# A nanobody against a WYL domain-containing protein

A phenylalanine stands on a helix of the target, a WYL domain-containing protein from Sphingomonas. Around it lie other hydrophobic side chains, a short strand and loops carrying charged residues. The binder is a nanobody of 118 residues.

Target sequence: MTDTPAGDVPTVFEGIVRQRCLAATYNRTEVTLAPHIIYTRHGDLFIDGVVLERDGRPPKELKLGTFKLAGLTGLRLTPRAFKANPLFIPSDPKYADSTLMTVELG

Starting binder sequence: QVQLVESGGGLVQAGGSLRLSCAASGFPSDPGLMAWFRRAPGKEREFVAAIEPSDLLLFYTDSVKGRFTISRDHAKNTVSLQMNSLRPEDTAVYYCATKGSREVTFYWGQGTRVTVSA

The two are predicted to dock like this:
Amino acid sequence: MTDTPAGDVPTVFEGIVRQRCLAATYNRTEVTLAPHIIYTRHGDLFIDGVVLERDGRPPKELKLGTFKLAGLTGLRLTPRAFKANPLFIPSDPKYADSTLMTVELG
Amino acid sequence: QVQLVESGGGLVQAGGSLRLSCAASGFPSDPGLMAWFRRAPGKEREFVAAIEPSDLLLFYTDSVKGRFTISRDHAKNTVSLQMNSLRPEDTAVYYCATKGSREVTFYWGQGTRVTVSA
Repeated sequence: MTDTPAGDVPTVFEGIVRQRCLAATYNRTEVTLAPHIIYTRHGDLFIDGVVLERDGRPPKELKLGTFKLAGLTGLRLTPRAFKANPLFIPSDPKYADSTLMTVELG
Repeated sequence: QVQLVESGGGLVQAGGSLRLSCAASGFPSDPGLMAWFRRAPGKEREFVAAIEPSDLLLFYTDSVKGRFTISRDHAKNTVSLQMNSLRPEDTAVYYCATKGSREVTFYWGQGTRVTVSA
């Protein structure tokens, strides 16, 4: 489960489908995020997700962050569950025609 | 409404092969990403394979690479999973999942059971 960049898409798919948070390193910071959608832009894969922890601490305010998948290292599934967060707006035009997978709503 | 119907499951001995099929209907546009997931007894659903609309990007979980092949028949709007060199660990209910090309919500079938005996 510590394998890595080329296989990261299946890990994201599982996090989205099973509604389980992912952990990874991003800019030398350990993040725990609730992945809501994986999509493409200009040939790159992106995840929009709610960050629940940075270096083990909850953020001051929950936000929907955008992460280039290639910038997330050590990506792995965690046992932490989540539910789709209202911050995620699936009808946002940025996602049109580019979505690979999104959380189930409802 | 979108409907997904899986077929092709059954009992097979280790080393054998099965071919699963999933027929999708009810989309207002062409289907988007089509995927297979599975749930083994006592476990959560896990990703198996996916194929995106252009058929150019194929995704497989590591444990099935080289043994399973996902493919699409655009005329029949079906996705198939050819499962070769089956192992007891592949025993699970296999689910088809998909979305429309312009939708963001995934839809799920009811599943087809695969049992691989030693």

Numbering runs sequentially along each chain and follows no antibody scheme. All structures and changes in binding here are computed, and none is measured in the lab.

At the start, the binder's framework meets the target helix. Binder F47 rests against target P10, F13 and E14, binder F37 and W108 cover target V17, and binder E44 forms salt bridges with target R18 and R20. The binder's variable loops, or CDRs, reach the strand at target L100, M101 and T102. Each candidate makes one edit to the working design, the best binder so far, and is compared with it.

## The CDR loops

What's the verdict on R102->F in CDR3?

Result: Unfavourable, with weaker predicted binding. Binder R102 has no steady target contact, yet with phenylalanine the binder cannot be placed confidently. The contacts do not explain the loss.

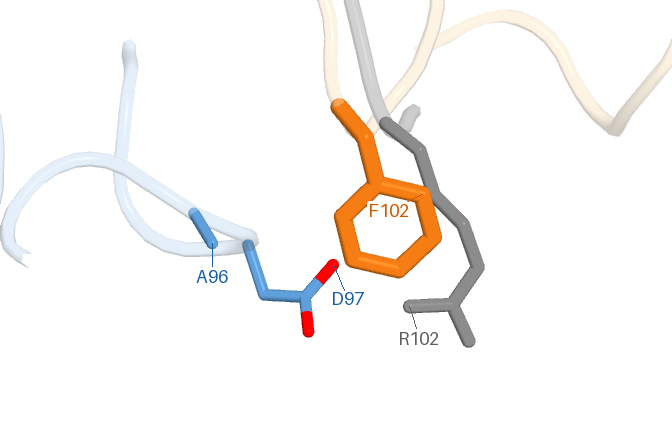
R102->F, overlaid on the earlier pose near target A96 and D97, with the old side chain gray, the new one orange and target residues blue. The close-ups each come from a single predicted structure, whose polar contacts are dashed; the discussion ignores those that don't recur across predictions.

Is L33->W in CDR1 expected to increase affinity?

Result: No, a decrease is expected. The leucine lies against target L100, while tryptophan leaves the binder without a reliable pose. Its double ring may be too bulky for the space.

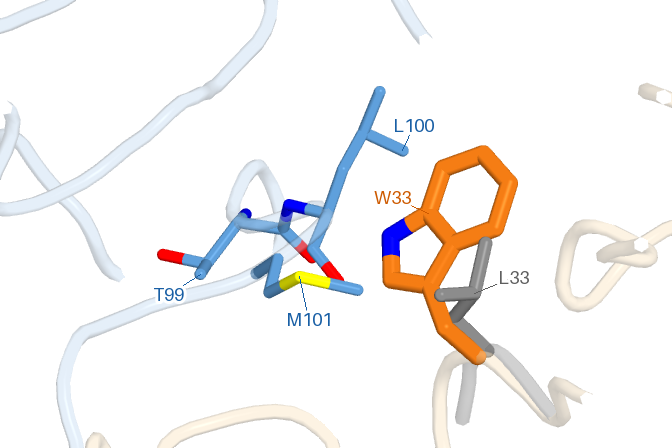
L33->W, overlaid on the earlier pose, with target T99, L100 and M101.

Is A50->Y in CDR2 predicted to improve on the working design?

Result: No, a large step backward. The alanine just grazes target F13, and the tyrosine variant has no convincing placement. A light contact need not mean there is room for a ring.

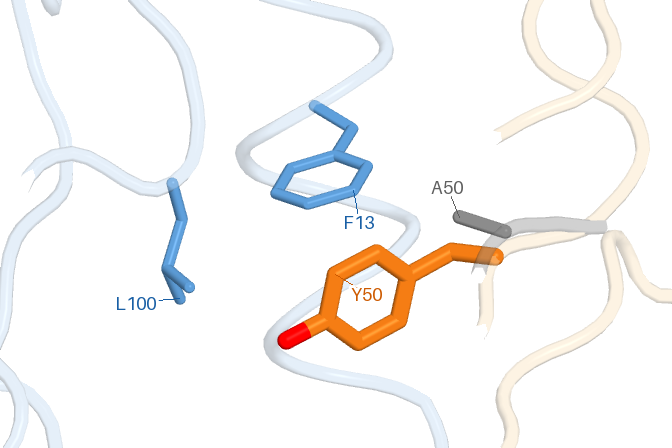
A50->Y with target F13 and L100.

What's the verdict on S54->R in CDR2?

Result: Favourable: predicted binding improves, and the edit joins the working design. Neither residue holds a steady target contact, so the cause is unclear. Longer-range attraction to the acidic target D97 is one possibility.

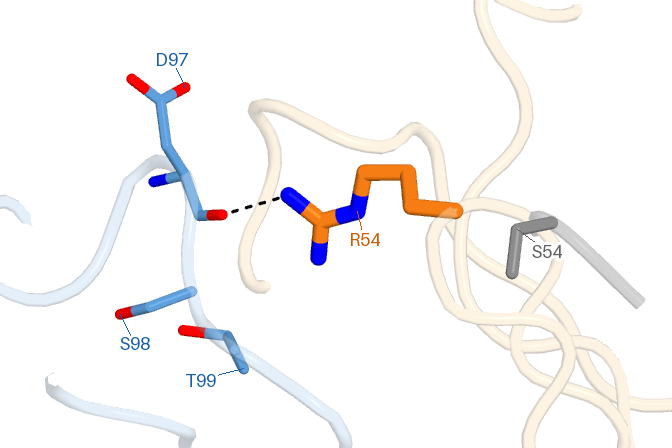
S54->R with target D97, S98 and T99.

Is R54->Q expected to raise affinity?

Result: No, a decrease is expected, so R54 stays. Glutamine also lacks a steady contact, and a new hydrogen bond from binder W108 to target E104 does not compensate. Arginine outperforms both neutral residues, which suggests that its charge helps.

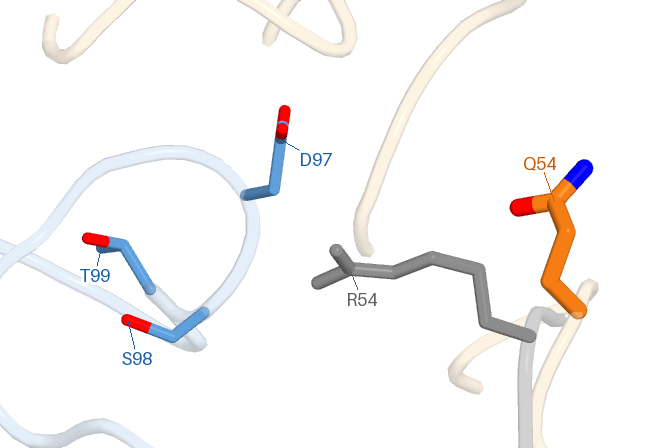
R54->Q with target D97, S98 and T99.

## CDR3 and the helix-facing edge of CDR2

Is F106->P in CDR3 predicted to be an improvement?

Result: No, a step backward. Phenylalanine sits against target M101, whereas proline only brushes target T102. Lost packing or a constrained backbone probably outweighs the contact that binder R102 gains with target D97.

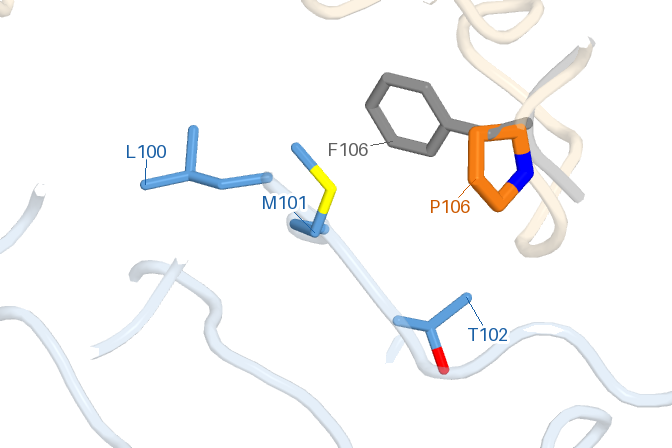
F106->P with target L100, M101 and T102.

What's the verdict on F59->Y in CDR2?

Result: Unfavourable, with weaker modelled binding. Phenylalanine touches target V9, F13 and L100, and tyrosine keeps V9 and F13 but loses L100. The added hydroxyl may suit this nonpolar patch poorly.

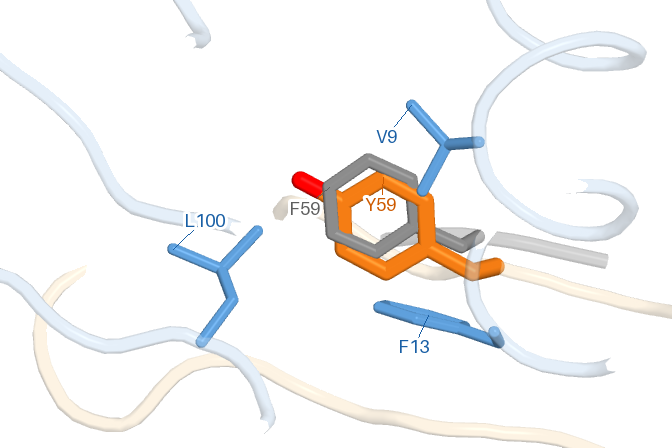
F59->Y with target V9, F13 and L100.

Is R102->Y in CDR3 expected to strengthen binding?

Result: No, a large decrease is expected. In the working design, binder R102 now forms a salt bridge with target D97. Tyrosine cannot supply that charge, which may be why the pose becomes uncertain.

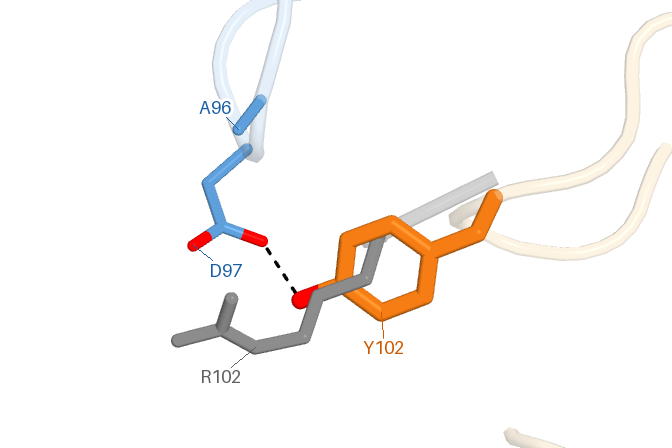
R102->Y with target A96 and D97.

Is S101->N in CDR3 predicted to beat the working design?

Result: No, they are roughly equal, and serine stays. Both polar side chains merely skim target D97, so the longer amide appears to add nothing.

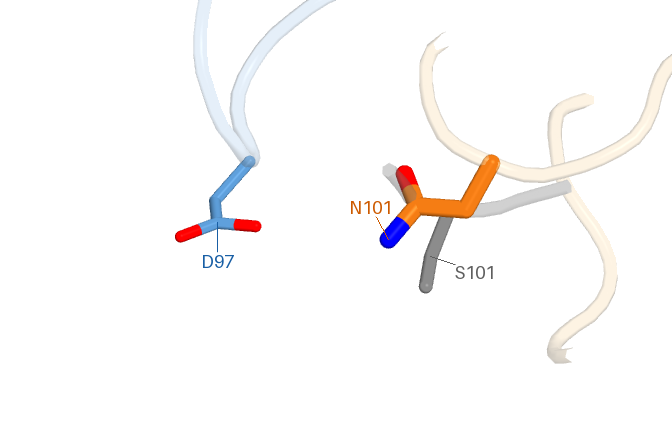
S101->N with target D97.

What's the verdict on S101->V?

Result: Neutral. Predicted binding is about the same, and serine again stays. Valine gives up the faint contact with target D97 at no clear cost, suggesting that this side chain contributes little.

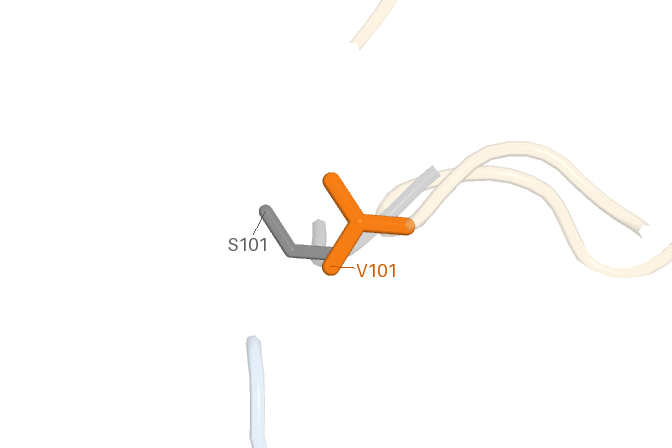
S101->V, with no target residue close enough to draw.

Is F59->A in CDR2 expected to increase affinity?

Result: No, a decrease is expected. The ring's contacts with target V9, F13 and L100 shrink to a light touch on V9. Binder L57 now meets target L100, but apparently cannot replace the lost hydrophobic surface.

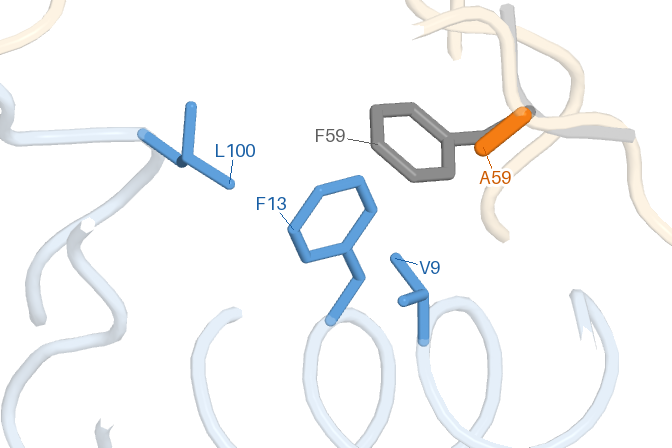
F59->A with target V9, F13 and L100.

## The target strand and its surroundings

Is F106->R in CDR3 predicted to improve on the working design?

Result: Yes, an improvement, and it is carried forward. Phenylalanine's contact with target M101 gives way to a hydrogen bond with the backbone of target T102, plus packing and a salt bridge with target E104. Binder W108 also gains a hydrogen bond to that glutamate. Arginine's length and charged tip seem well suited to exposed backbone beside an acid.

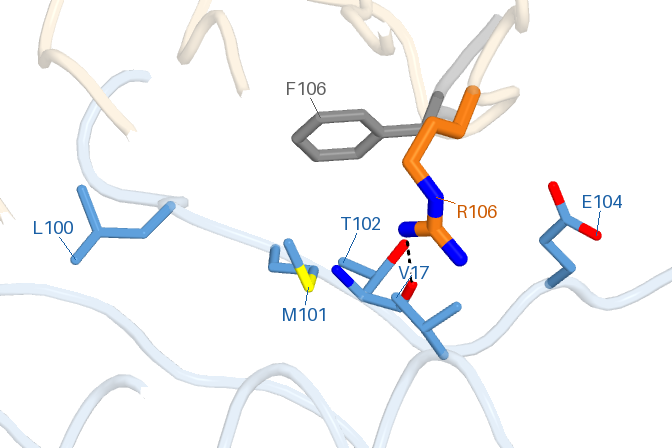
F106->R with target V17, L100, M101, T102 and E104.

What's the verdict on K99->I in CDR3?

Result: Unfavourable, with weaker predicted binding. Lysine lies along target T99, while isoleucine meets target M101 and the binder shifts. Binder F37 loses its own contact with target M101, and binder W108 loses its bond to target E104. The new hydrophobic contact seems to cost more than it brings.

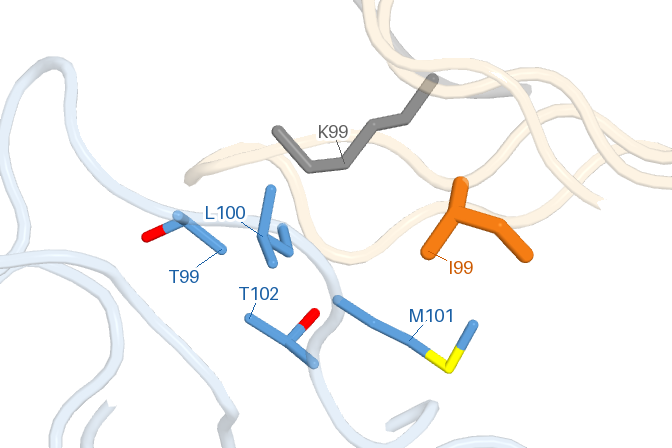
K99->I with target T99, L100, M101 and T102.

With binder R106 in place, is R102->Y expected to raise affinity?

Result: No, a decrease is expected. Arginine here only brushes target D97, and tyrosine forms a hydrogen bond to it. However, binder F37 parts from target M101 and binder W108 loses its bond to target E104, which may outweigh the local gain.

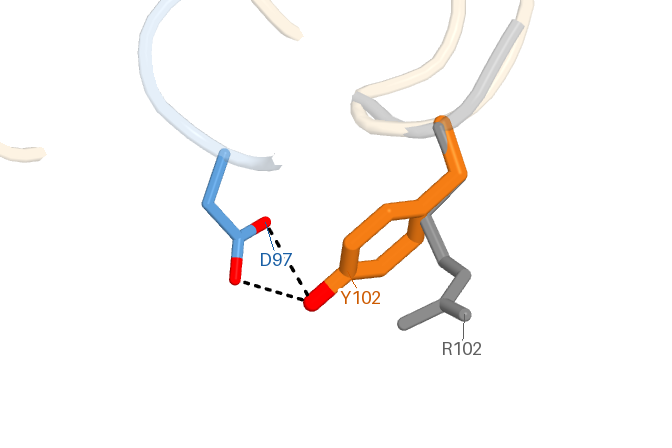
R102->Y with target D97.

Is L33->Y in CDR1 predicted to be an improvement?

Result: No, a large step backward. Leucine now nestles against target F13 and L100, and tyrosine leaves no dependable pose. Together with the tryptophan candidate, this suggests a space too tight for aromatic rings.

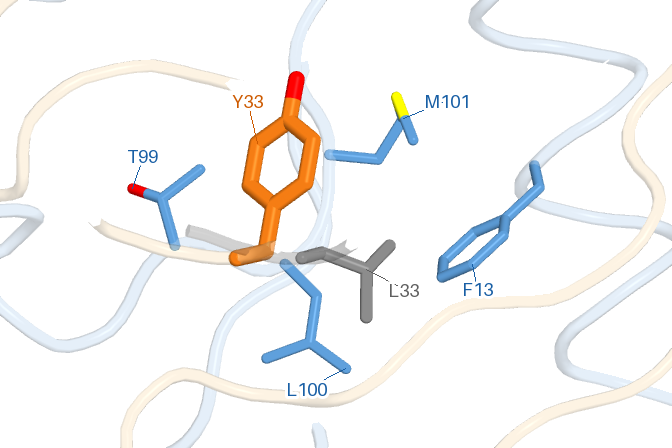
L33->Y with target F13, T99, L100 and M101.

What's the verdict on R106->N in CDR3?

Result: Strongly unfavourable, with much weaker predicted binding. Asparagine keeps the hydrogen bond to the backbone of target T102 but loses the packing and salt bridge with target E104. In this pose, arginine's reach and charge probably supply what the hydrogen bond alone cannot.

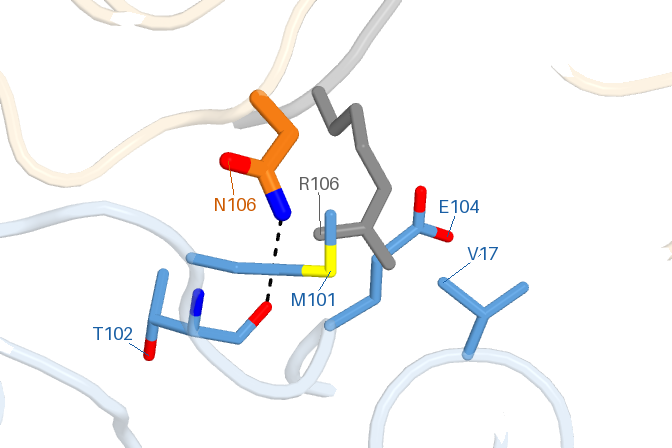
R106->N with target V17, M101, T102 and E104.

Is F59->L in CDR2 expected to strengthen binding?

Result: No, a large decrease is expected. Phenylalanine here covers target V9 and F13, and the leucine variant cannot be positioned with confidence. Since tyrosine and alanine also lose, the patch seems to prefer a flat, wholly nonpolar ring. Size alone does not explain why leucine costs more than alanine, though the working design differs between those candidates.

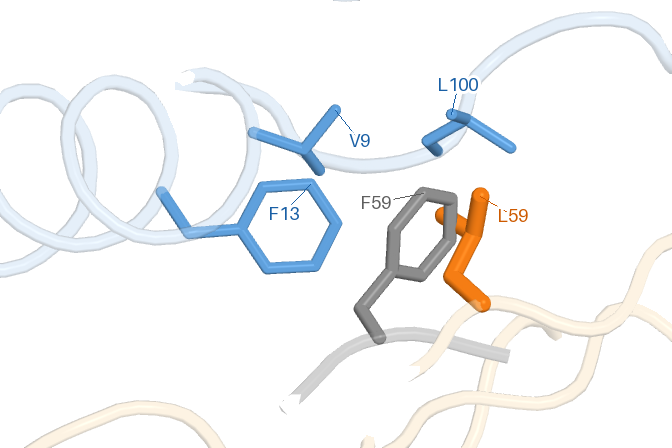
F59->L with target V9, F13 and L100.

Is V104->G in CDR3 predicted to improve on the working design?

Result: Yes, an improvement, and it is kept. Valine's contact with target P90 is replaced by a backbone-to-backbone hydrogen bond with target L105, and the pose shifts. Binder R54 and R102 gain hydrogen bonds to the backbone of target D97 and S91 respectively, while the backbone of binder K99 pairs with that of target T102.

In exchange, binder R106 loses its salt bridge and binder W108 its hydrogen bond with target E104, and binder F37 leaves target M101. Glycine's small size and flexibility plausibly let CDR3 settle along the target's main chain.

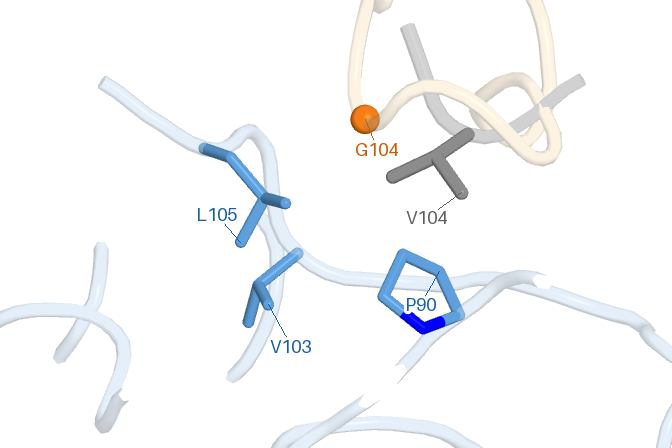
V104->G, with the old binder overlaid on the new pose, near target P90, V103 and L105.

## The whole interface

The best design carries S54->R, F106->R and V104->G. Its predicted binding is far better than that of the starting design, and its interface is modelled with confidence.

Final binder sequence: QVQLVESGGGLVQAGGSLRLSCAASGFPSDPGLMAWFRRAPGKEREFVAAIEPRDLLLFYTDSVKGRFTISRDHAKNTVSLQMNSLRPEDTAVYYCATKGSREGTRYWGQGTRVTVSA

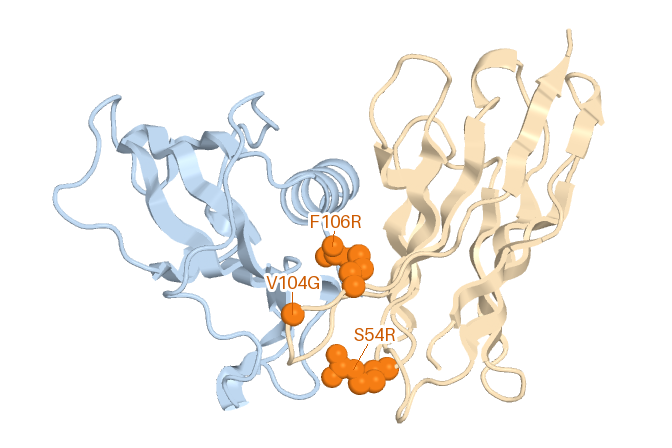
The final complex, with the target pale blue, the binder pale orange and side chains that differ from the start as orange spheres.

The predictions favour a closely fitted hydrophobic centre around target F13, made of binder L33, F47 and F59, with a small A50 beside it. Binder F37 and W108 cover target V17, and binder E44 pairs with target R18 and R20. These framework contacts, like those of binder F47, appear in both the starting and final designs, but no edit tests them.

Along the target strand and its flanking loops, the predictions favour long, basic side chains and hydrogen bonds to the backbone. That means arginine at binder positions 54, 102 and 106, lysine at 99 and glycine at 104, while position 101 tolerates serine, asparagine or valine. They argue against aromatic rings at binder positions 33, 50 and 102, against replacing the phenylalanine at 59, and against trading the basic residues for neutral ones, even when the replacement makes a new contact of its own.